Researcher: A tyrosine stands out on the strands that form this site on the target, an AA1-like domain-containing protein. The binder is a 64-residue minibinder.

The target sequence is MKTTALSLLLAASSALAAPTTTTTSYLQLTDMWATTSVRDSTSYMHFVLTDPNYPSDTPTDCNLIWPYGLNPDANARCNNGEYYIRFPNGGADIGYFTLSLERVSGAIPEKGQVLLSDNANGAAPGTKWICGELNNTGLTERCYYDGVLQMEV

The starting binder is MKKVVAVAIRDVPDPDGNTIRRALLRISKPGDDSWYVAAEVMPDGSYSLKNKGNSLRASEVEQQ

Structure prediction before any mutation:
Amino acid sequence: MKTTALSLLLAASSALAAPTTTTTSYLQLTDMWATTSVRDSTSYMHFVLTDPNYPSDTPTDCNLIWPYGLNPDANARCNNGEYYIRFPNGGADIGYFTLSLERVSGAIPEKGQVLLSDNANGAAPGTKWICGELNNTGLTERCYYDGVLQMEV
Amino acid sequence: MKKVVAVAIRDVPDPDGNTIRRALLRISKPGDDSWYVAAEVMPDGSYSLKNKGNSLRASEVEQQ
Repeated sequence: MKTTALSLLLAASSALAAPTTTTTSYLQLTDMWATTSVRDSTSYMHFVLTDPNYPSDTPTDCNLIWPYGLNPDANARCNNGEYYIRFPNGGADIGYFTLSLERVSGAIPEKGQVLLSDNANGAAPGTKWICGELNNTGLTERCYYDGVLQMEV
Repeated sequence: MKKVVAVAIRDVPDPDGNTIRRALLRISKPGDDSWYVAAEVMPDGSYSLKNKGNSLRASEVEQQ
């Protein structure tokens, strides 16, 4: 008659299940791509960010422009002003870099990062980053993400 | 009052190879640090931020 271990586990599970119904742990990035142009000495990145933890926000475009071979400014933000966009390991190689996003304000603090790598096989987030030469010129590289990138925050 | 300054303009390719004129905008708002966004420069000189209804007329943006 002493089944106390299972009873405690069920009671704890019931108490913990309620607090998580309105909070998600992921930012969703769509329409994600980047280019590097040696000819124009410029790198560029675009994505659309959706944040389920702030449902009254509309999705925001996020656009970065920086000198080829260098890093974006540390104060770059998405277009709604609510997400810092950072490259903790630099932006010199758009085929292999870490993207970091951090919420600027609001009741739910959020910060996350993901590796984007051209040589990955899709086994983890950020591994569907597909790069190649634009128009076979050798002057411009283009990368895009195949699908929706989920970033844990 | 929010102040917007165009600090650089570059022609850059999009993923389809179309050359797009883009501006790096510095935004300053009272009570916050300055930050940067990139915008598309439209043929009429306005700056598109791609959010619906979000654009700045050329007269709203100071040139550096």

Modeller: That is the target's Tyr44, which lies against the binder's second and third strands. All structures and binding effects here are computed rather than measured.

Researcher: Is the binder worse after R22M than it is at the start?

Modeller: No, it is predicted to bind better. On the binder's second strand, Arg22 hydrogen-bonds to and rests against target Tyr44. Methionine gives up the hydrogen bond but touches the target's Asn63 and Ile65 as well as Tyr44. A flexible, nonpolar chain probably suits this partly greasy patch, even though binder Asp32 loses its salt bridge to target Arg77. This variant becomes the baseline.

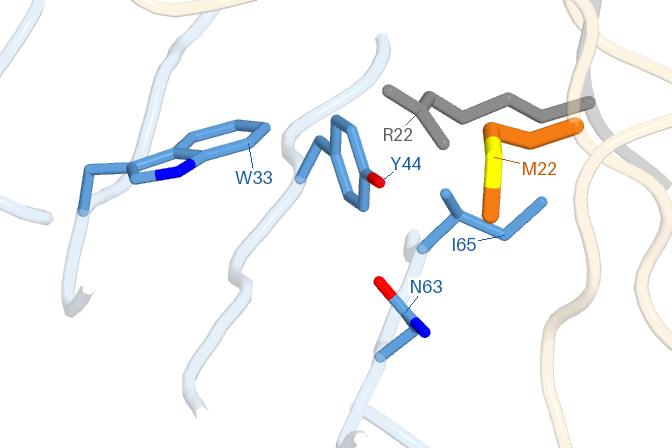
R22M beside target Tyr44, Asn63 and Ile65, with the old side chain gray, the new one orange and target residues blue. Dashes in these pictures mark polar contacts in a single prediction; the description keeps to bonds found in a majority of the models.

Researcher: Does M22W enhance binding to the target?

Modeller: No, it sharply reduces predicted binding. Tryptophan meets the same target residues as methionine, but contacts disappear elsewhere, including binder Arg10 with target Thr42 and binder Pro13 with target Thr140. The rigid double ring may be too bulky to settle here without disturbing its surroundings. Met22 stays.

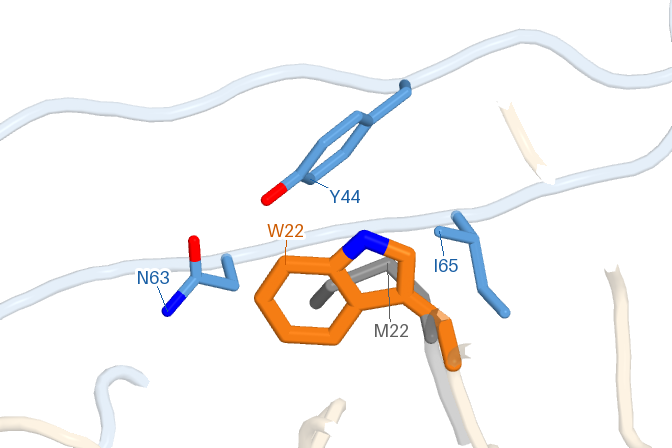
M22W with target Tyr44, Asn63 and Ile65.

Researcher: Is complex formation favoured or disfavoured by L49H?

Modeller: Neither, according to the prediction. In a binder loop, Leu49 hydrogen-bonds through its backbone to target Asn79. Histidine also bonds to Asn79 and leans against it, while other contacts come and go, with no net benefit. The baseline keeps leucine.

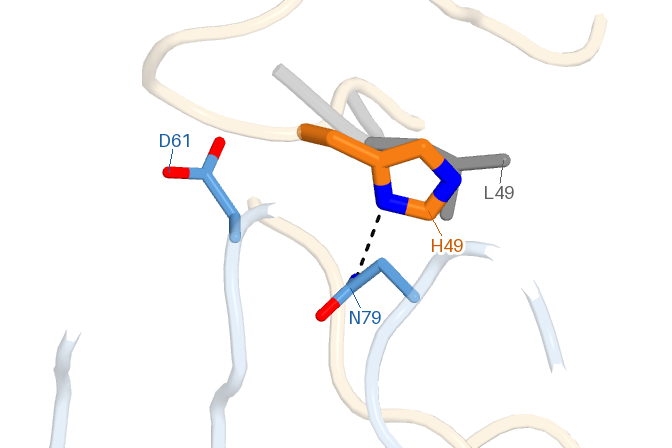
L49H with target Asp61 and Asn79.

Researcher: The variant with V12A and P15R binds about as well as the baseline. True or false?

Modeller: False; it is predicted to bind better. On the binder's first strand, the smaller Ala12 keeps target Thr42 but lets go of Tyr44. In the following loop, Arg15 retains proline's contact with target Trp33 and its backbone hydrogen bond to Arg142. It adds a salt bridge to target Asp31, though it sits near Arg142's positive charge. Binder Arg10 also gains hydrogen bonds to target Ser41 and Thr42. Neither mutation can be credited alone, and both are carried forward.

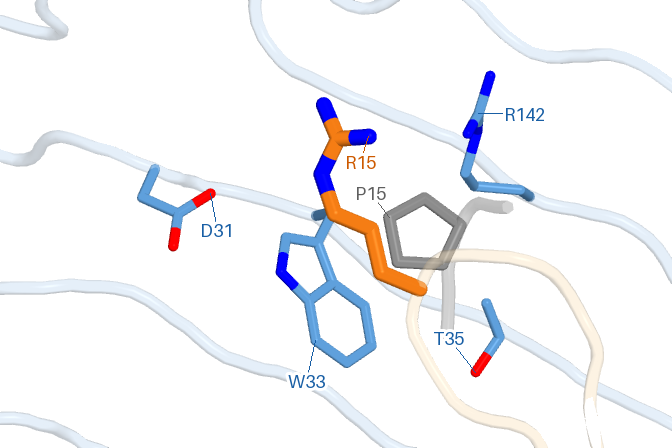
P15R with target Asp31, Trp33 and Arg142.

Researcher: Say D11P, W35Y and V37I go in together. Gain, loss, or no real change in binding?

Modeller: A predicted gain. The binder's first-strand Asp11 sits against target Asp40, acid beside acid. Proline removes that likely repulsion while preserving the contact and the backbone hydrogen bond to target Thr42. On the third strand, Tyr35 lies against target Arg77 and Gly81 just as tryptophan does, and Ile37, like valine, only grazes the target. Charge relief is a plausible reason, but it is not isolated. All three join the baseline.

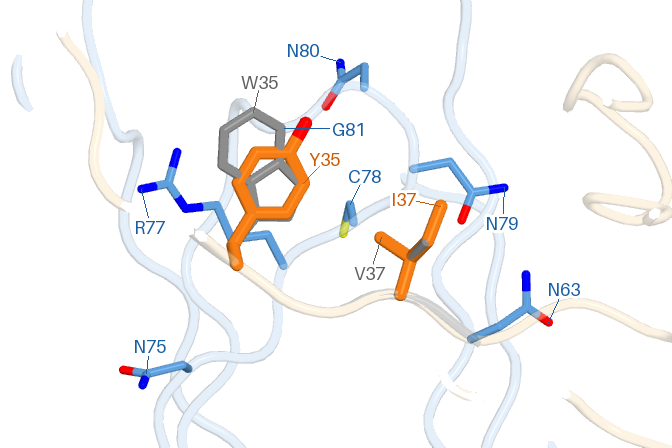
W35Y and V37I with target Asn63, Arg77, Asn79 and Gly81.

Researcher: Is the binder worse than the baseline after G17T and A38K?

Modeller: Yes, it is predicted to bind far worse. In the baseline, second-strand Gly17 makes a backbone hydrogen bond to target Arg39. Third-strand Ala38 pairs its backbone with target Asn63 and nestles against Asn63, Leu64 and Ile65. The variant cannot be placed reliably on the target, so its contacts are unknown. Lysine may overfill alanine's space, or threonine may strain a backbone shape that glycine allows. Neither is kept.

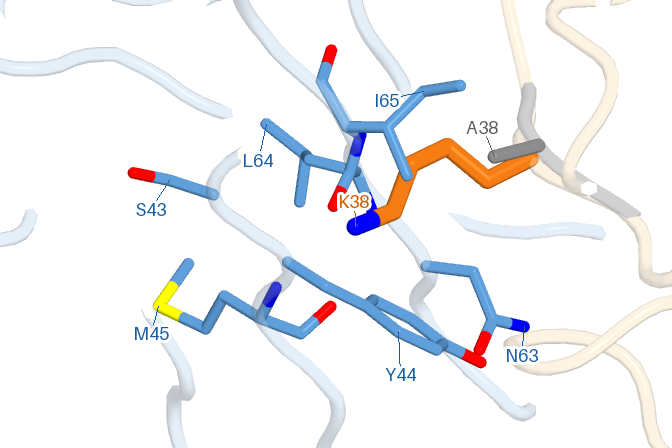
A38K, with the variant laid onto the earlier design's pose, near target Tyr44, Asn63, Leu64 and Ile65.

Researcher: Does the S34D variant enhance binding?

Modeller: No, computed binding is essentially unaltered. Ser34, in a binder loop, has no lasting contact with the target, and aspartate only brushes target Asn75. The new charge appears to have little to act on, and serine stays.

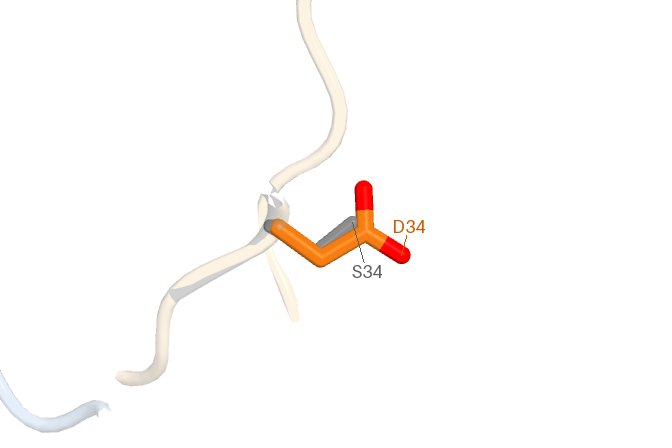
S34D, with no target residue close enough to be drawn.

Researcher: Does K50D favour or disfavour the complex?

Modeller: It favours it in the prediction. The binder's loop residue Lys50 rests on target His46, whereas aspartate lies against target Asp61, bringing negative charges together. Backbone hydrogen bonds are also lost, from binder Ala38 to target Asn63 and from binder Asn51 to target Asp61. These contacts do not explain the improvement, but Asp50 enters the baseline.

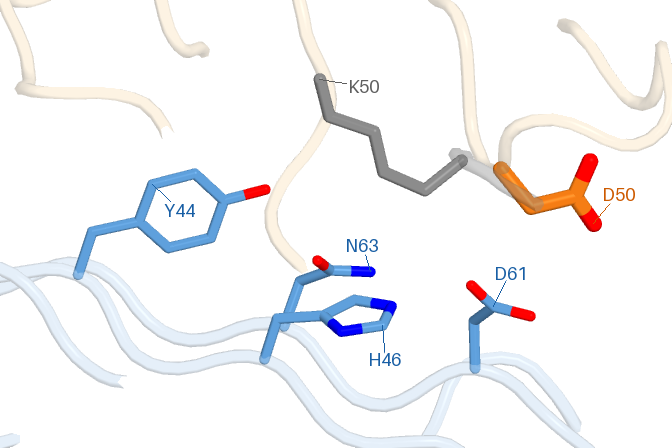
K50D with target His46, Asp61 and Asn63.

Researcher: True or false: with R15T and Y35F, the variant and the baseline bind about equally?

Modeller: True, as modelled. Binder Thr15 still touches target Trp33 but loses arginine's salt bridge to Asp31 and backbone bond to Arg142. It also escapes Arg142's like charge, which may compensate. Binder Phe35 keeps tyrosine's contacts with target Arg77 and Gly81, suggesting that the ring matters more than the hydroxyl. The baseline is unchanged.

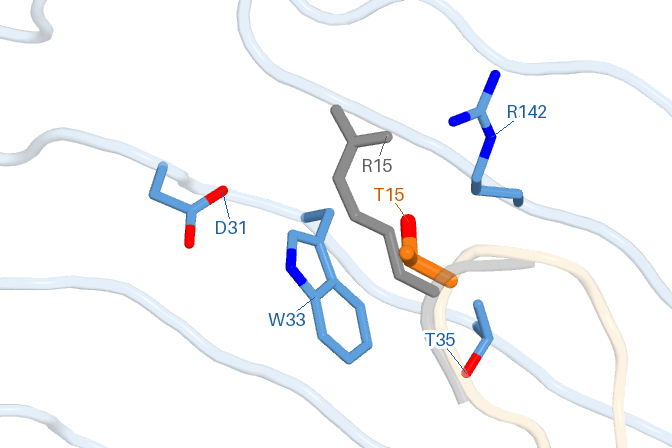
R15T with target Asp31, Trp33 and Arg142.

Researcher: Suppose the binder carries L24M. Gain, loss, or no real change?

Modeller: No real change is expected. Leucine and methionine at this second-strand position both just skim target Ile65, so the more flexible chain finds nothing new. Leu24 remains.

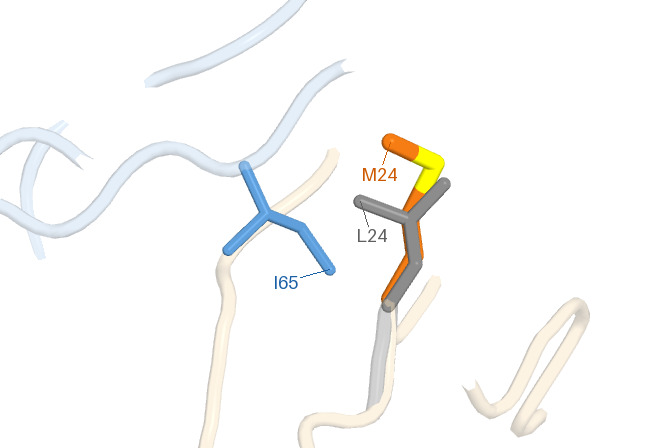
L24M with target Ile65.

Researcher: Does P13R make this a worse binder than the baseline?

Modeller: No, predicted binding is about the same. First-strand Pro13 fits against the target's Thr35, Thr36, Ser37, Asp40 and Thr42. Arginine keeps the backbone hydrogen bond and contact with Thr35, reaches target Thr140 and forms a salt bridge with Asp40. However, it gives up much of proline's packing and approaches target Arg39, while binder Thr19 loses its hydrogen bond to Asp40. The gains and losses seem to cancel, and proline stays.

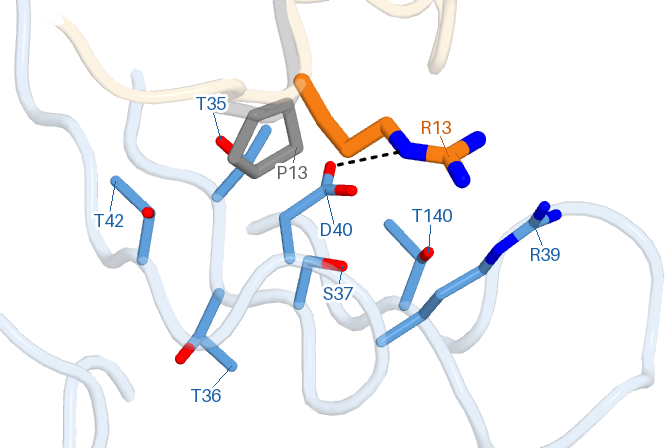
P13R with target Thr35, Arg39, Asp40 and Thr140.

Researcher: Do P11Y and A12T together enhance binding?

Modeller: No, modelled binding stays about level. On the binder's first strand, Tyr11 keeps the backbone bond to target Thr42 but loses proline's contact with Asp40. Thr12 touches target Tyr44 in addition to Thr42, while neighbouring Pro13 trades part of its packing for target Thr140. Contact seems merely redistributed, and neither mutation is adopted.

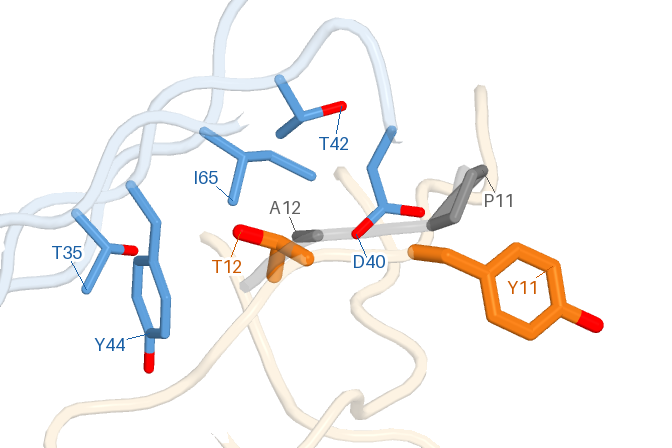
P11Y and A12T with target Asp40, Thr42 and Tyr44.

Researcher: Is complex formation favoured or disfavoured by R10M, P13T and R15Y?

Modeller: Neither; it is predicted to be largely unaffected. On the binder's first strand, Met10 keeps target Ile65 but cannot make arginine's hydrogen bonds to Ser41 and Thr42. Binder Thr13 holds the backbone bond to target Thr35, swapping proline's broad packing for Thr140. Binder Tyr15 loses the salt bridge to target Asp31 but spreads over Trp33, Arg142 and Tyr144. That aromatic packing might offset the losses, though the effects cannot be separated. None is carried forward.

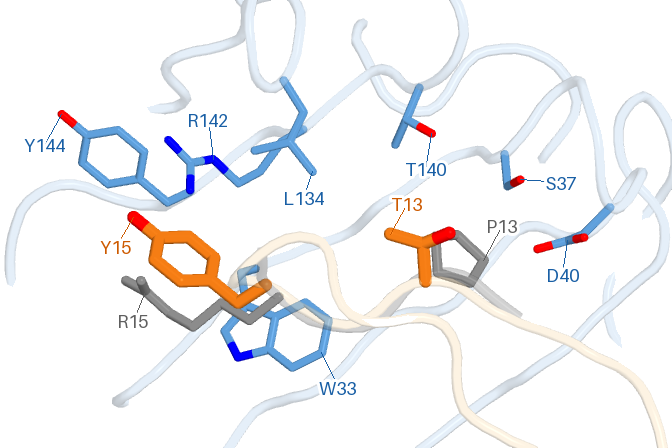
P13T and R15Y with target Trp33, Thr140, Arg142 and Tyr144.

Researcher: Here is a claim: the D33P variant and the baseline bind about equally. True or false?

Modeller: True, in the prediction. Aspartate and proline in this binder loop both make only glancing contact with target Arg77, so the acid probably gains little from that positive charge. Asp33 is retained.

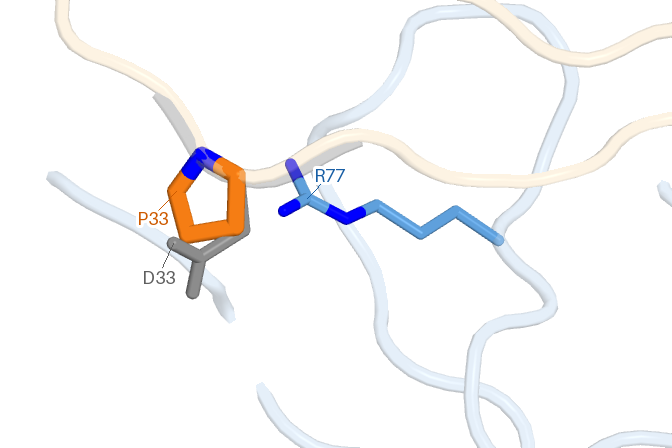
D33P with target Arg77.

Researcher: Say the binder takes D16Q, I20T and Y36F. Gain, loss, or no real change?

Modeller: No real change in computed binding. The binder's loop position 16 remains at the fringe of target Leu134 and Asn135, and second-strand position 20 loses only a faint touch on target Tyr44. On the third strand, Phe36 preserves tyrosine's backbone pairing with target Asn75 and Arg77, which needs no hydroxyl, and adds contact with Asp73. The baseline stands.

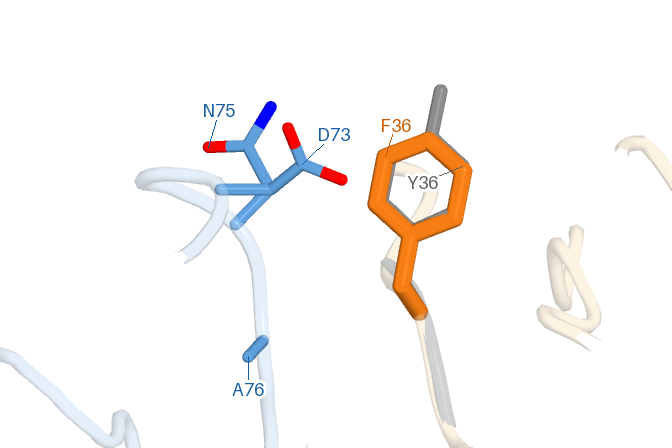
Y36F with target Asp73, Asn75 and Ala76.

Researcher: Is the binder worse than the baseline after R10Q and R15W?

Modeller: No, it is expected to bind about the same. Binder Gln10 keeps the hydrogen bond to target Thr42 and the contact with Ile65, losing the bond to Ser41. Binder Trp15, much like tyrosine there, exchanges the salt bridge to target Asp31 for packing across Trp33, Arg142 and Tyr144, and retains the backbone bond to Arg142. A ring appears to be a workable alternative, but neither mutation is kept.

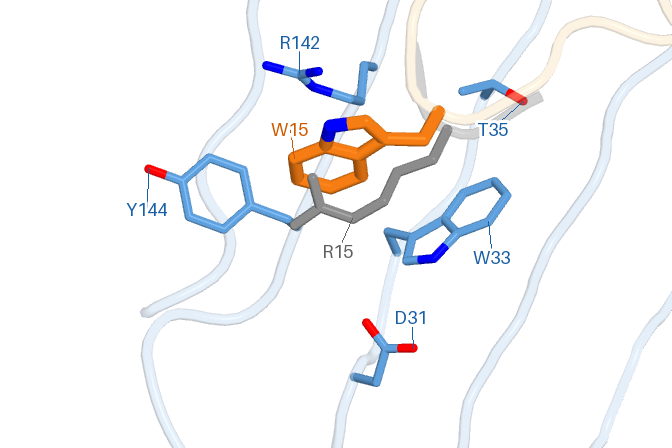
R15W with target Asp31, Trp33, Arg142 and Tyr144.

Researcher: Which design ranks best overall?

Modeller: The one carrying D11P, V12A, P15R, R22M, W35Y, V37I and K50D. It is predicted to bind far better than the start, and its interface is modelled with confidence.

Its sequence is MKKVVAVAIRPAPDRDGNTIRMALLRISKPGDDSYYIAAEVMPDGSYSLDNKGNSLRASEVEQQ

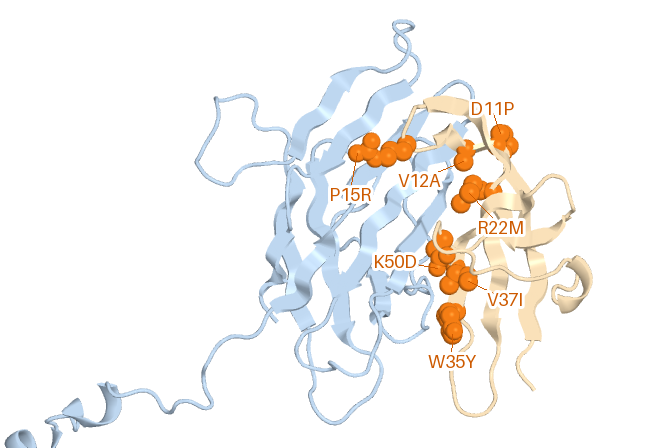
The whole final complex, with the target pale blue, the binder pale orange and side chains that differ from the start as orange spheres.

Researcher: What does this target want from a binder?

Modeller: The predictions favour backbone hydrogen bonds supported by well-fitted side chains. Binder positions 11, 13 and 15 bond through the backbone to target Thr42, Thr35 and Arg142 respectively, while position 36 pairs with target Asn75 and Arg77. Between these regions, target Tyr44 and Ile65 are best served by flexible, nonpolar methionine at 22.

The favoured binder also has an uncharged residue at 11, a small one at 12 and aromatic rings at 35 and 36, although that evidence comes from combined mutations. Positions 10, 13 and 15 accept varied side chains, with every version of 15 touching target Trp33. Aspartate is preferred to lysine at 50 for unclear reasons, and the substitutions at peripheral positions 24, 33 and 34 make little difference.

The predictions argue most strongly against tryptophan at 22, and against enlarging the binder's Gly17 and Ala38 together, so both are best left small.